# Fitting a Helical Minibinder to a Flavodoxin Domain

Our site centered on a tryptophan in a surface loop, with hydrophobic residues beside it and arginines scattered around the edges. It belonged to the target, a flavodoxin domain-containing protein from Actinomycetes. Every structure and outcome here came from a computational model, so take them as plausible predictions that no experiment has checked.

The target sequence: MGRALIICTSVSHGNTRKVAEAMGEVLEAPVVAPEEVDGMEGYGLIGFGSGIFLHRFHQQLREFVSALPRQQGRAFVFATSGLPAPRLGPMVRLLQGKGFEVTDTFSCRGFDTWAPFKPVGGIRKGRPDDSDLAAARSFATGLKRTV

The starting binder, 94 residues in four helices: DLDELLERIARLFRDLYGDVDEEEVREFVRQLRDRLNDEQIRAFAEAFAARYRSELLLGRARRTMSDEEYDRLASRVEREQRRKIDRFEEALRQ

In silico complex, binder last:
């Protein structure tokens, strides 16, 4: 496996960035936003992640992947969600349509910052917690062990 | 009345998140009562009920629609939710 890159759209309270950085430490991968990507050639593994609302990834990430030319190599998908059981399949399929081999997915709970929750400070405020981040590191370690 | 409305909000909260305990539910309701007036709570309830219904609709639609059809539906639902959110935010400013 060559070098790794993590592309992450994270807004508001940085939920998904925390997860991405934990994985990046394990994979020795830079964590960048879509607009910061300076080429994707030379990476053998690329991670794609954002928060999920209404069962879909953030629009910025979806648009970035949709605009990509044909790709080769491996990808993984990760997400944070304030609600249980987020659906990652659509992003997996989008990446597969671009030519990636998508091997694994990860998700955990995050701080639900739906705007009307502002007066009560949001929901699931303590997430991602240390246990969530440990799970993200374990996931990333598993990626290094696969061919 | 307001107590009935808060109890309905609590039921929707339990159902939507699934893994919350009763202390989390009570704290959520307490914060709504403490930080919002009656009109604001009603506007919140309308927005929250709309979000709850949208999550149910979209969960079912995701199983049967193509990704492209789903994206169009989800975008329409998001715009409709935006209108309810805007009404709540307007109520907060009064």
């Amino acid at each position: 496996m060559g070098r790794a890159l993590i592309i992450c759209t994270s807004v508001s309270h940085g939920n998904t960035r925390k997860v991405a950085e934990a994985m990046g430490e394990v994979l020795e991968a830079p964590v960048v936003a879509p607009e910061e990507v300076d080429g994707m050639e030379g990476y053998g593994l690329i991670g794609f992640g954002s928060g999920i609302f209404l069962h879909r990834f953030h629009q910025q990430l979806r648009e970035f992947v949709s605009a990509l030319p044909r790709q080769q190599g491996r990808a993984f998908v990760f997400a944070t969600s304030g609600l249980p059981a987020p659906r990652l399949g659509p992003m997996v399929r989008l990446l597969q349509g671009k030519g990636f081999e998508v091997t694994d997915t990860f998700s955990c709970r995050g701080f639900d910052t739906w705007a009307p929750f502002k007066p009560v400070g949001g929901i699931r405020k303590g997430r991602p917690d240390d246990s969530d981040l440990a799970a993200a590191r374990s996931f990333a370690t598993g990626l290094k062990r696969t061919v | 009345d307001l107590d009935e409305l808060l109890e309905r909000i609590a039921r929707l909260f339990r159902d939507l998140y699934g893994d919350v305990d009763e202390e989390e539910v009570r704290e959520f309701v307490r914060q709504l009562r403490d930080r919002l007036n009656d009109e604001q709570i009603r506007a919140f309830a309308e927005a929250f009920a709309a979000r709850y219904r949208s999550e149910l609709l979209l969960g079912r639609a995701r199983r049967t629609m193509s990704d492209e059809e789903y994206d169009r539906l989800a975008s329409r639902v998001e715009r409709e939710q935006r209108r309810k959110i805007d009404r709540f935010e307007e109520a907060l400013r009064q």

That tryptophan was the target's W114. Mutations were always in the binder, and each variant was compared with the incumbent, the best design up to that point.

## 1. R51→G and F88→L

We begin with R51→G and F88→L, which sharply reduced predicted binding. In helix 3, the binder's R51 had formed a salt bridge with target D112 while lying against W114, and glycine could do neither. In helix 4, F88 had rested on target P116 and P119, prolines well suited to an aromatic face. The model could not place this variant reliably, so either loss may have been responsible.

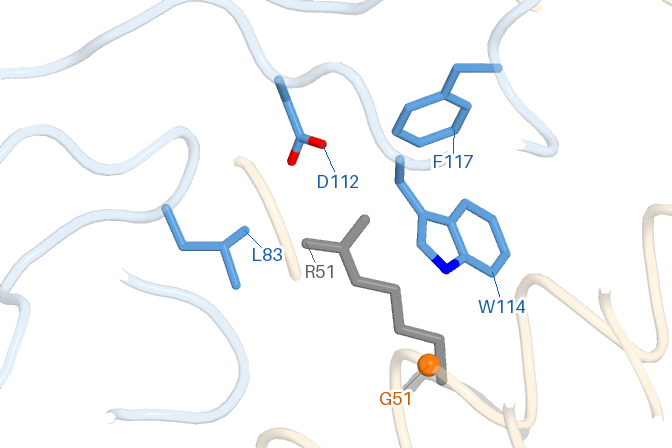
R51→G laid onto the earlier pose near target L83, D112, W114 and F117, with the old side chain in gray, the new in orange and the target in blue. Here and below, any dashes link polar atoms that lie close in one sampled model; only those that persist from model to model count as bonds in the text.

## 2. E55→G and D71→Q

The pair E55→G and D71→Q also underperformed badly in silico. The binder's E55, in helix 3, had hydrogen-bonded to target H55 and leaned on L83, while D71, in helix 4, had paired with target R56. Both negative charges were now gone, and glycine may also have loosened the helix. Again, no trustworthy bound arrangement emerged.

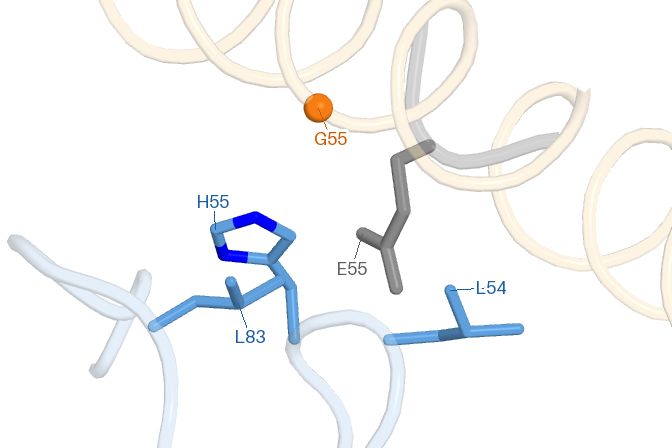
E55→G, shown with target L54, H55 and L83.

## 3. Q31→R and V77→I

With Q31→R and V77→I, predicted binding was improved. In helix 2, glutamine had simply rested against target V120. Arginine kept that contact and added hydrogen bonds to the backbone of V120 and G122, a natural job for a long hydrogen-bond donor beside a glycine-rich loop. Position 77, in helix 4, made no consistent target contact before or after. That made arginine the likelier contributor, and both mutations entered the incumbent.

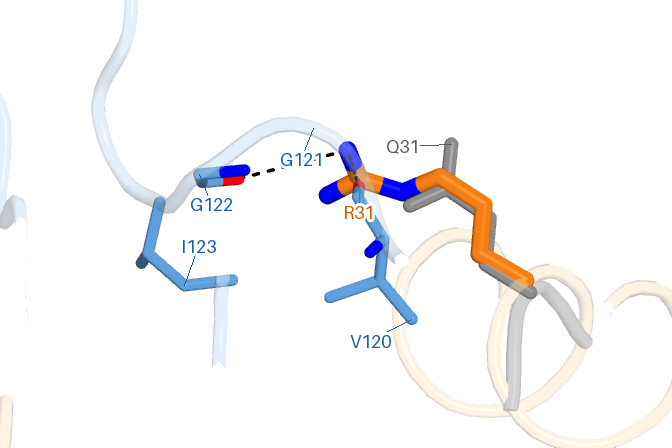
Q31→R beside target V120, G121, G122 and I123.

## 4. F13→Y and G59→Q

Next came F13→Y and G59→Q, together expected to hurt. Either ring at position 13, in helix 1, sat against target I123, and either residue at 59, in helix 3, only grazed target H55 and R87. A hydroxyl may have been unwelcome in a greasy spot, but the contacts did not explain the decline.

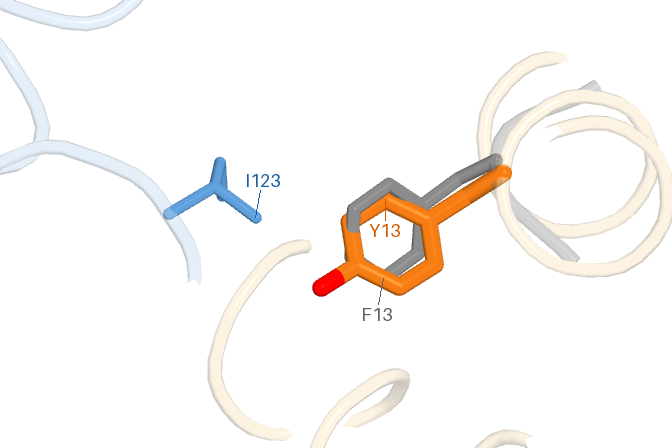
F13→Y next to target I123.

## 5. F48→I and Y70→H

Combining F48→I with Y70→H was predicted to be harmful. In helix 3, F48 had touched both W114 and F117 of the target, whereas isoleucine reached only the tryptophan. In helix 4, Y70 had hydrogen-bonded to the backbone of target L54 and lain against R56. Histidine instead contacted R87 and hydrogen-bonded to it. Losing the aromatic pairing with F117 was a plausible cost, though the two effects could not be separated.

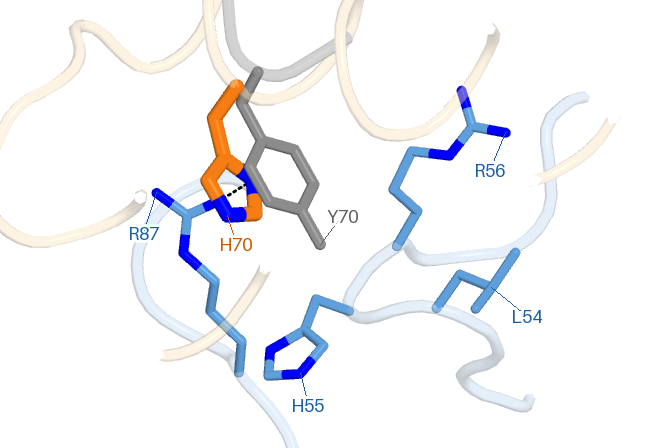
Y70→H among target L54, H55, R56 and R87.

## 6. L32→V and Y70→H

A variant carrying L32→V and Y70→H outperformed the incumbent in silico. Histidine again traded target L54 and R56 for a hydrogen bond to R87, and this time it also nestled against H55. In helix 2, the smaller valine preserved leucine's contact with target V120, which the binder's L36 now touched too.

Both mutations were carried forward. Since histidine could be part of an improvement, suspicion for the previous result shifted toward F48→I, although Y70→H was never tested alone.

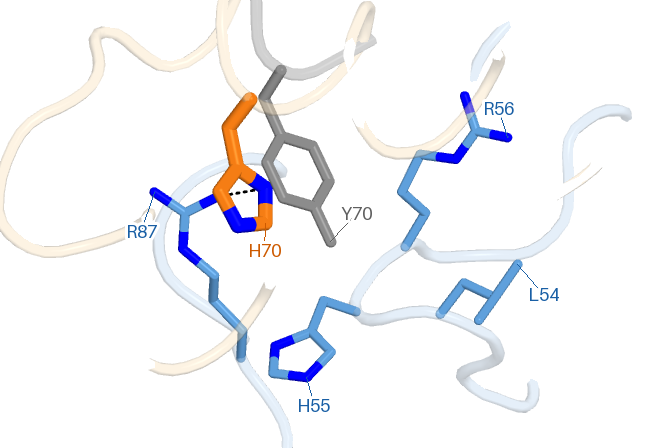
Y70→H in this variant, with target L54, H55, R56 and R87.

## 7. Y17→P and E27→D

Predicted binding fell steeply with Y17→P and E27→D. From helix 1, Y17 had spread across target G82, L83, D112 and I123, hydrogen-bonding to D112. Proline touched L83 and P84 and made a backbone hydrogen bond to R109, but gave up the rest. The neighboring binder residue D19 also lost its salt bridges to target R109 and R124. Position 27, in helix 2, stayed clear of the target, so the helix-disrupting proline was the probable cause.

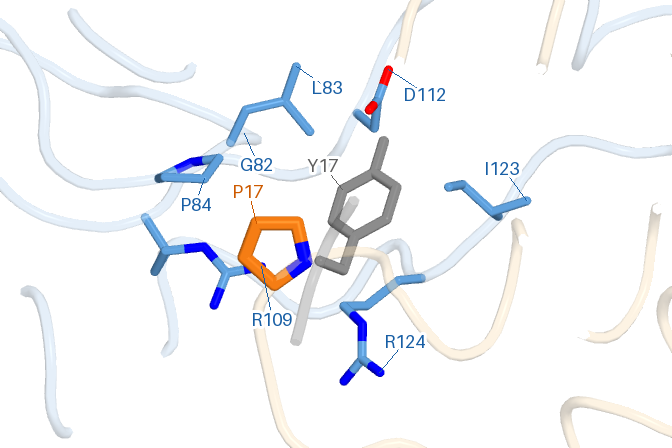
Y17→P with target G82, L83, P84, R109, D112, I123 and R124.

## 8. R31→D and D67→W

Together, R31→D and D67→W were expected to hurt a great deal. Aspartate at 31, short and unable to donate hydrogen bonds, lost arginine's links to the target backbone and scarcely reached V120. In helix 4, tryptophan at 67 lay against target R87 and P90 but forfeited the salt bridges to R87 and R93. Added bulk apparently could not make up for the lost polar interactions.

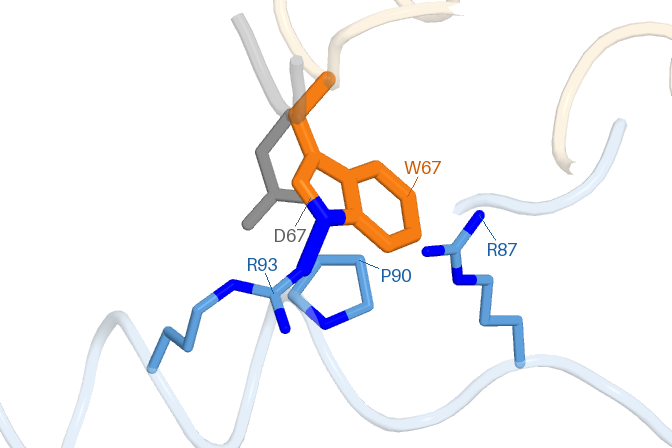
D67→W facing target R87, P90 and R93.

## 9. F44→N and E55→R

The mutations F44→N and E55→R were predicted to be very harmful, and the model found no dependable way to seat the binder. In helix 3, F44 had covered target P116, F117 and V120, a nonpolar patch ill suited to asparagine. At 55, arginine replaced the partner of target H55 with a positive charge, near an already basic surface. Either change could have been enough.

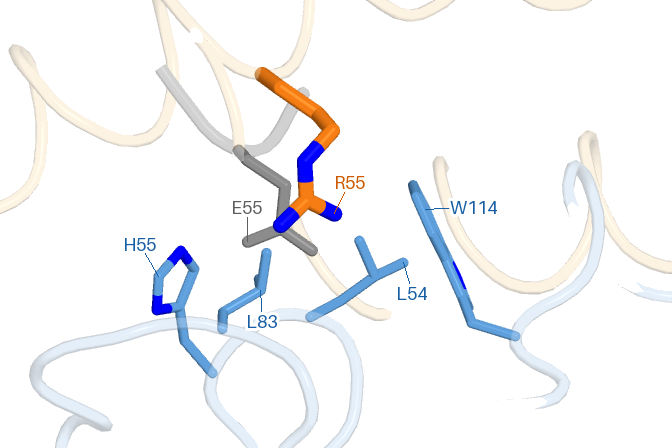
E55→R near target L54, H55, L83 and W114.

## 10. Y17→L and E55→N

Introducing Y17→L and E55→N reduced predicted binding. Leucine left all of tyrosine's partners, including the hydrogen bond to target D112, and touched F111 instead. Asparagine stayed against target L83, with a backbone hydrogen bond to H55. The binder's D19 and E24 lost their salt bridges as well. As with proline, removing the tyrosine seemed to unsettle that whole edge of the interface.

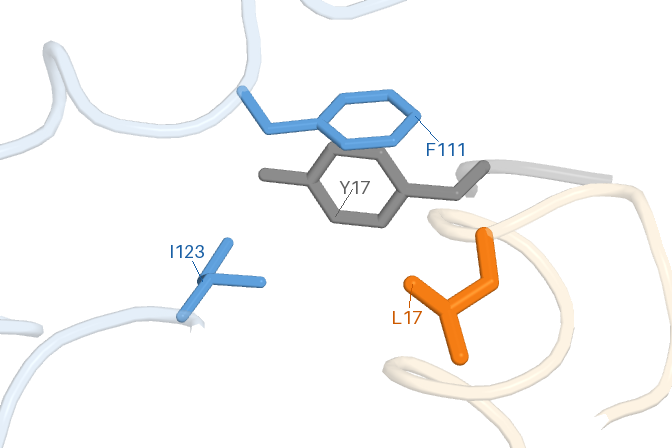
Y17→L with target F111 and I123, the old binder laid onto the new pose.

## 11. L16→F and E24→Y

With L16→F and E24→Y, the design underperformed in silico. Phenylalanine in helix 1 merely kept leucine's contact with target L83. In helix 2, tyrosine exchanged a salt bridge with target R124 for a hydrogen bond to its backbone, and the binder's Y17 slipped off G82. The missing charge pair was one reasonable explanation.

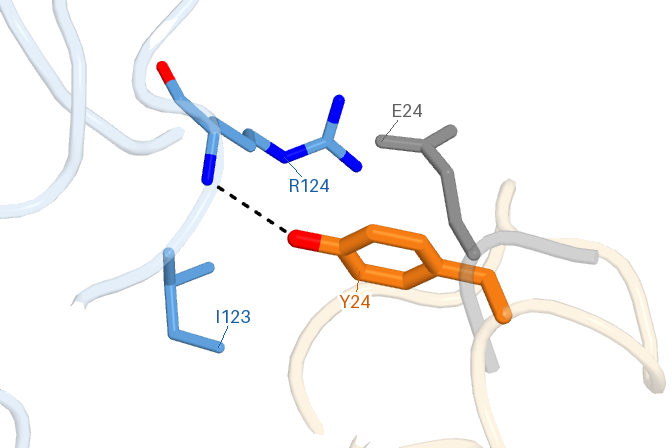
E24→Y alongside target I123 and R124.

## 12. R62→A and Q81→M

The combination of R62→A and Q81→M was expected to help. In helix 4, Q81 had only brushed target L54 and W114, whereas flexible, nonpolar methionine settled against both. At the binder's position 62, in helix 3, alanine kept the contact with target R87 while removing a positive charge next to it. Better packing and less repulsion may both have contributed, even though the binder's A47 and F48 lost touch with W114. This became the incumbent.

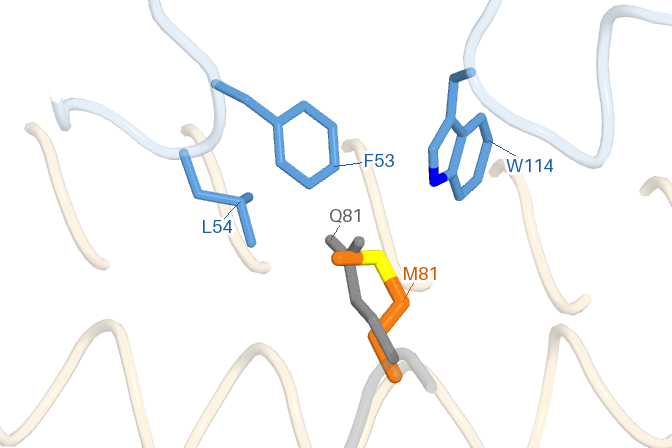
Q81→M with target F53, L54 and W114.

## 13. R35→Y and L92→F

Adding aromatics through R35→Y and L92→F was predicted to be harmful. In the loop after helix 2, tyrosine lay on target V120 as arginine had. In helix 4, phenylalanine made fuller contact with target P119 than leucine. The binder's V32 lost V120, perhaps through crowding, but the contacts gave no clear cause.

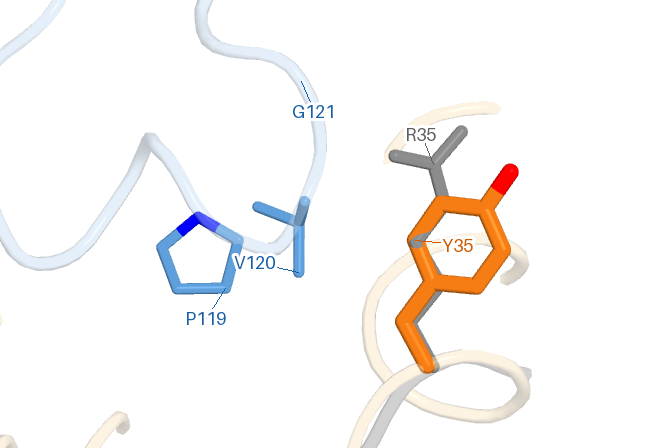
R35→Y beside target P119, V120 and G121.

## 14. S54→L and M81→A

Predicted binding was greatly reduced by S54→L and M81→A. The new leucine in helix 3 pressed against the target's own L54, which serine had hardly reached. Alanine at 81, however, lost both target L54 and W114, and the binder's D71 lost a backbone hydrogen bond to R56. This supported a role for methionine, though the leucine could also have been disruptive.

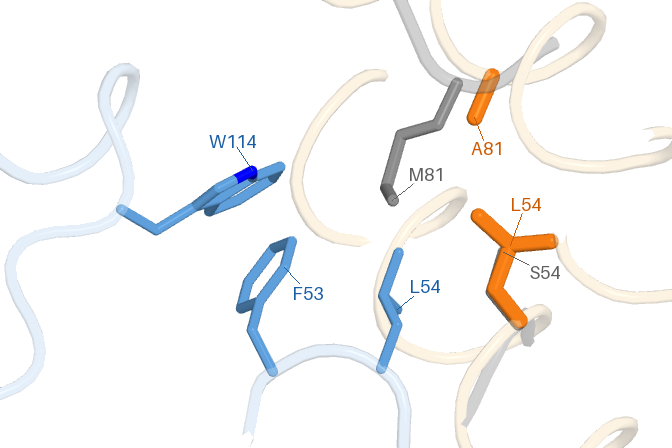
M81→A and S54→L with target F53, L54 and W114.

## 15. F48→Y and I85→L

The conservative pair F48→Y and I85→L underperformed by a wide margin in silico. Tyrosine still met target F117, and leucine, in helix 4, still met W114 and P116. A buried hydroxyl or altered branching might have strained the fit, but the contacts left this result unexplained.

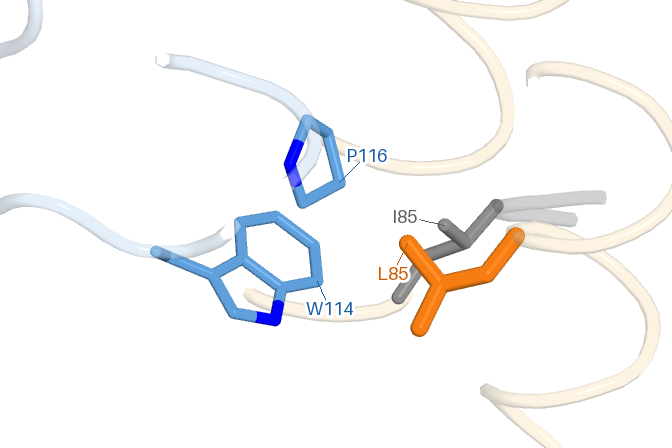
I85→L against target W114 and P116.

## What this target wants

The best design was variant 12, which carried Q31→R, L32→V, R62→A, Y70→H, V77→I and Q81→M. It far outperformed the starting binder in silico, with a confidently modelled interface.

Its sequence: DLDELLERIARLFRDLYGDVDEEEVREFVRRVRDRLNDEQIRAFAEAFAARYRSELLLGRAARTMSDEEHDRLASRIEREMRRKIDRFEEALRQ

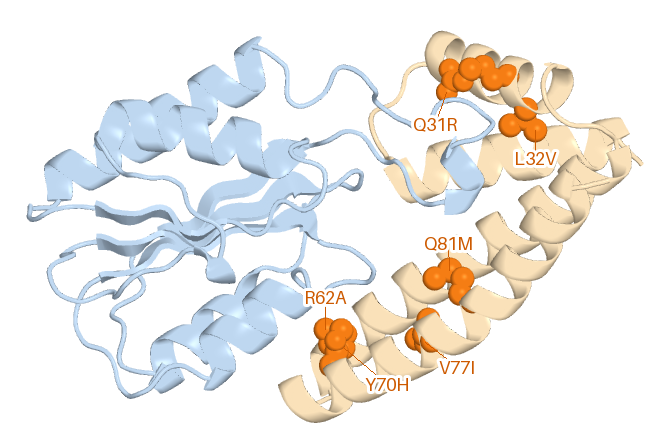
The final complex, with the target in pale blue, the binder in pale orange and side chains that differ from the start as orange spheres.

Because mutations came in pairs, individual preferences remained inferences. The predictions favored nonpolar cover for the target's W114, P116, F117 and P119, supplied by the binder's F44, F48, I85 and F88, with M81 spanning target L54 and W114. They also favored residues that both packed and made polar bonds: binder Y17 and R51 at target D112, R31 along the V120–G122 backbone, E55 at H55, and H70 at R87.

Around the edges, the predictions favored acids facing the target's arginines, with binder D19 and E24 near R124, D67 near R87 and R93, and D71 near R56. A small neutral residue suited binder position 62. They argued against removing those charge pairs, replacing Y17, shrinking the hydrophobic side chains at 44, 48, 81 and 88, or expecting a larger aromatic ring to help simply because it touched the target.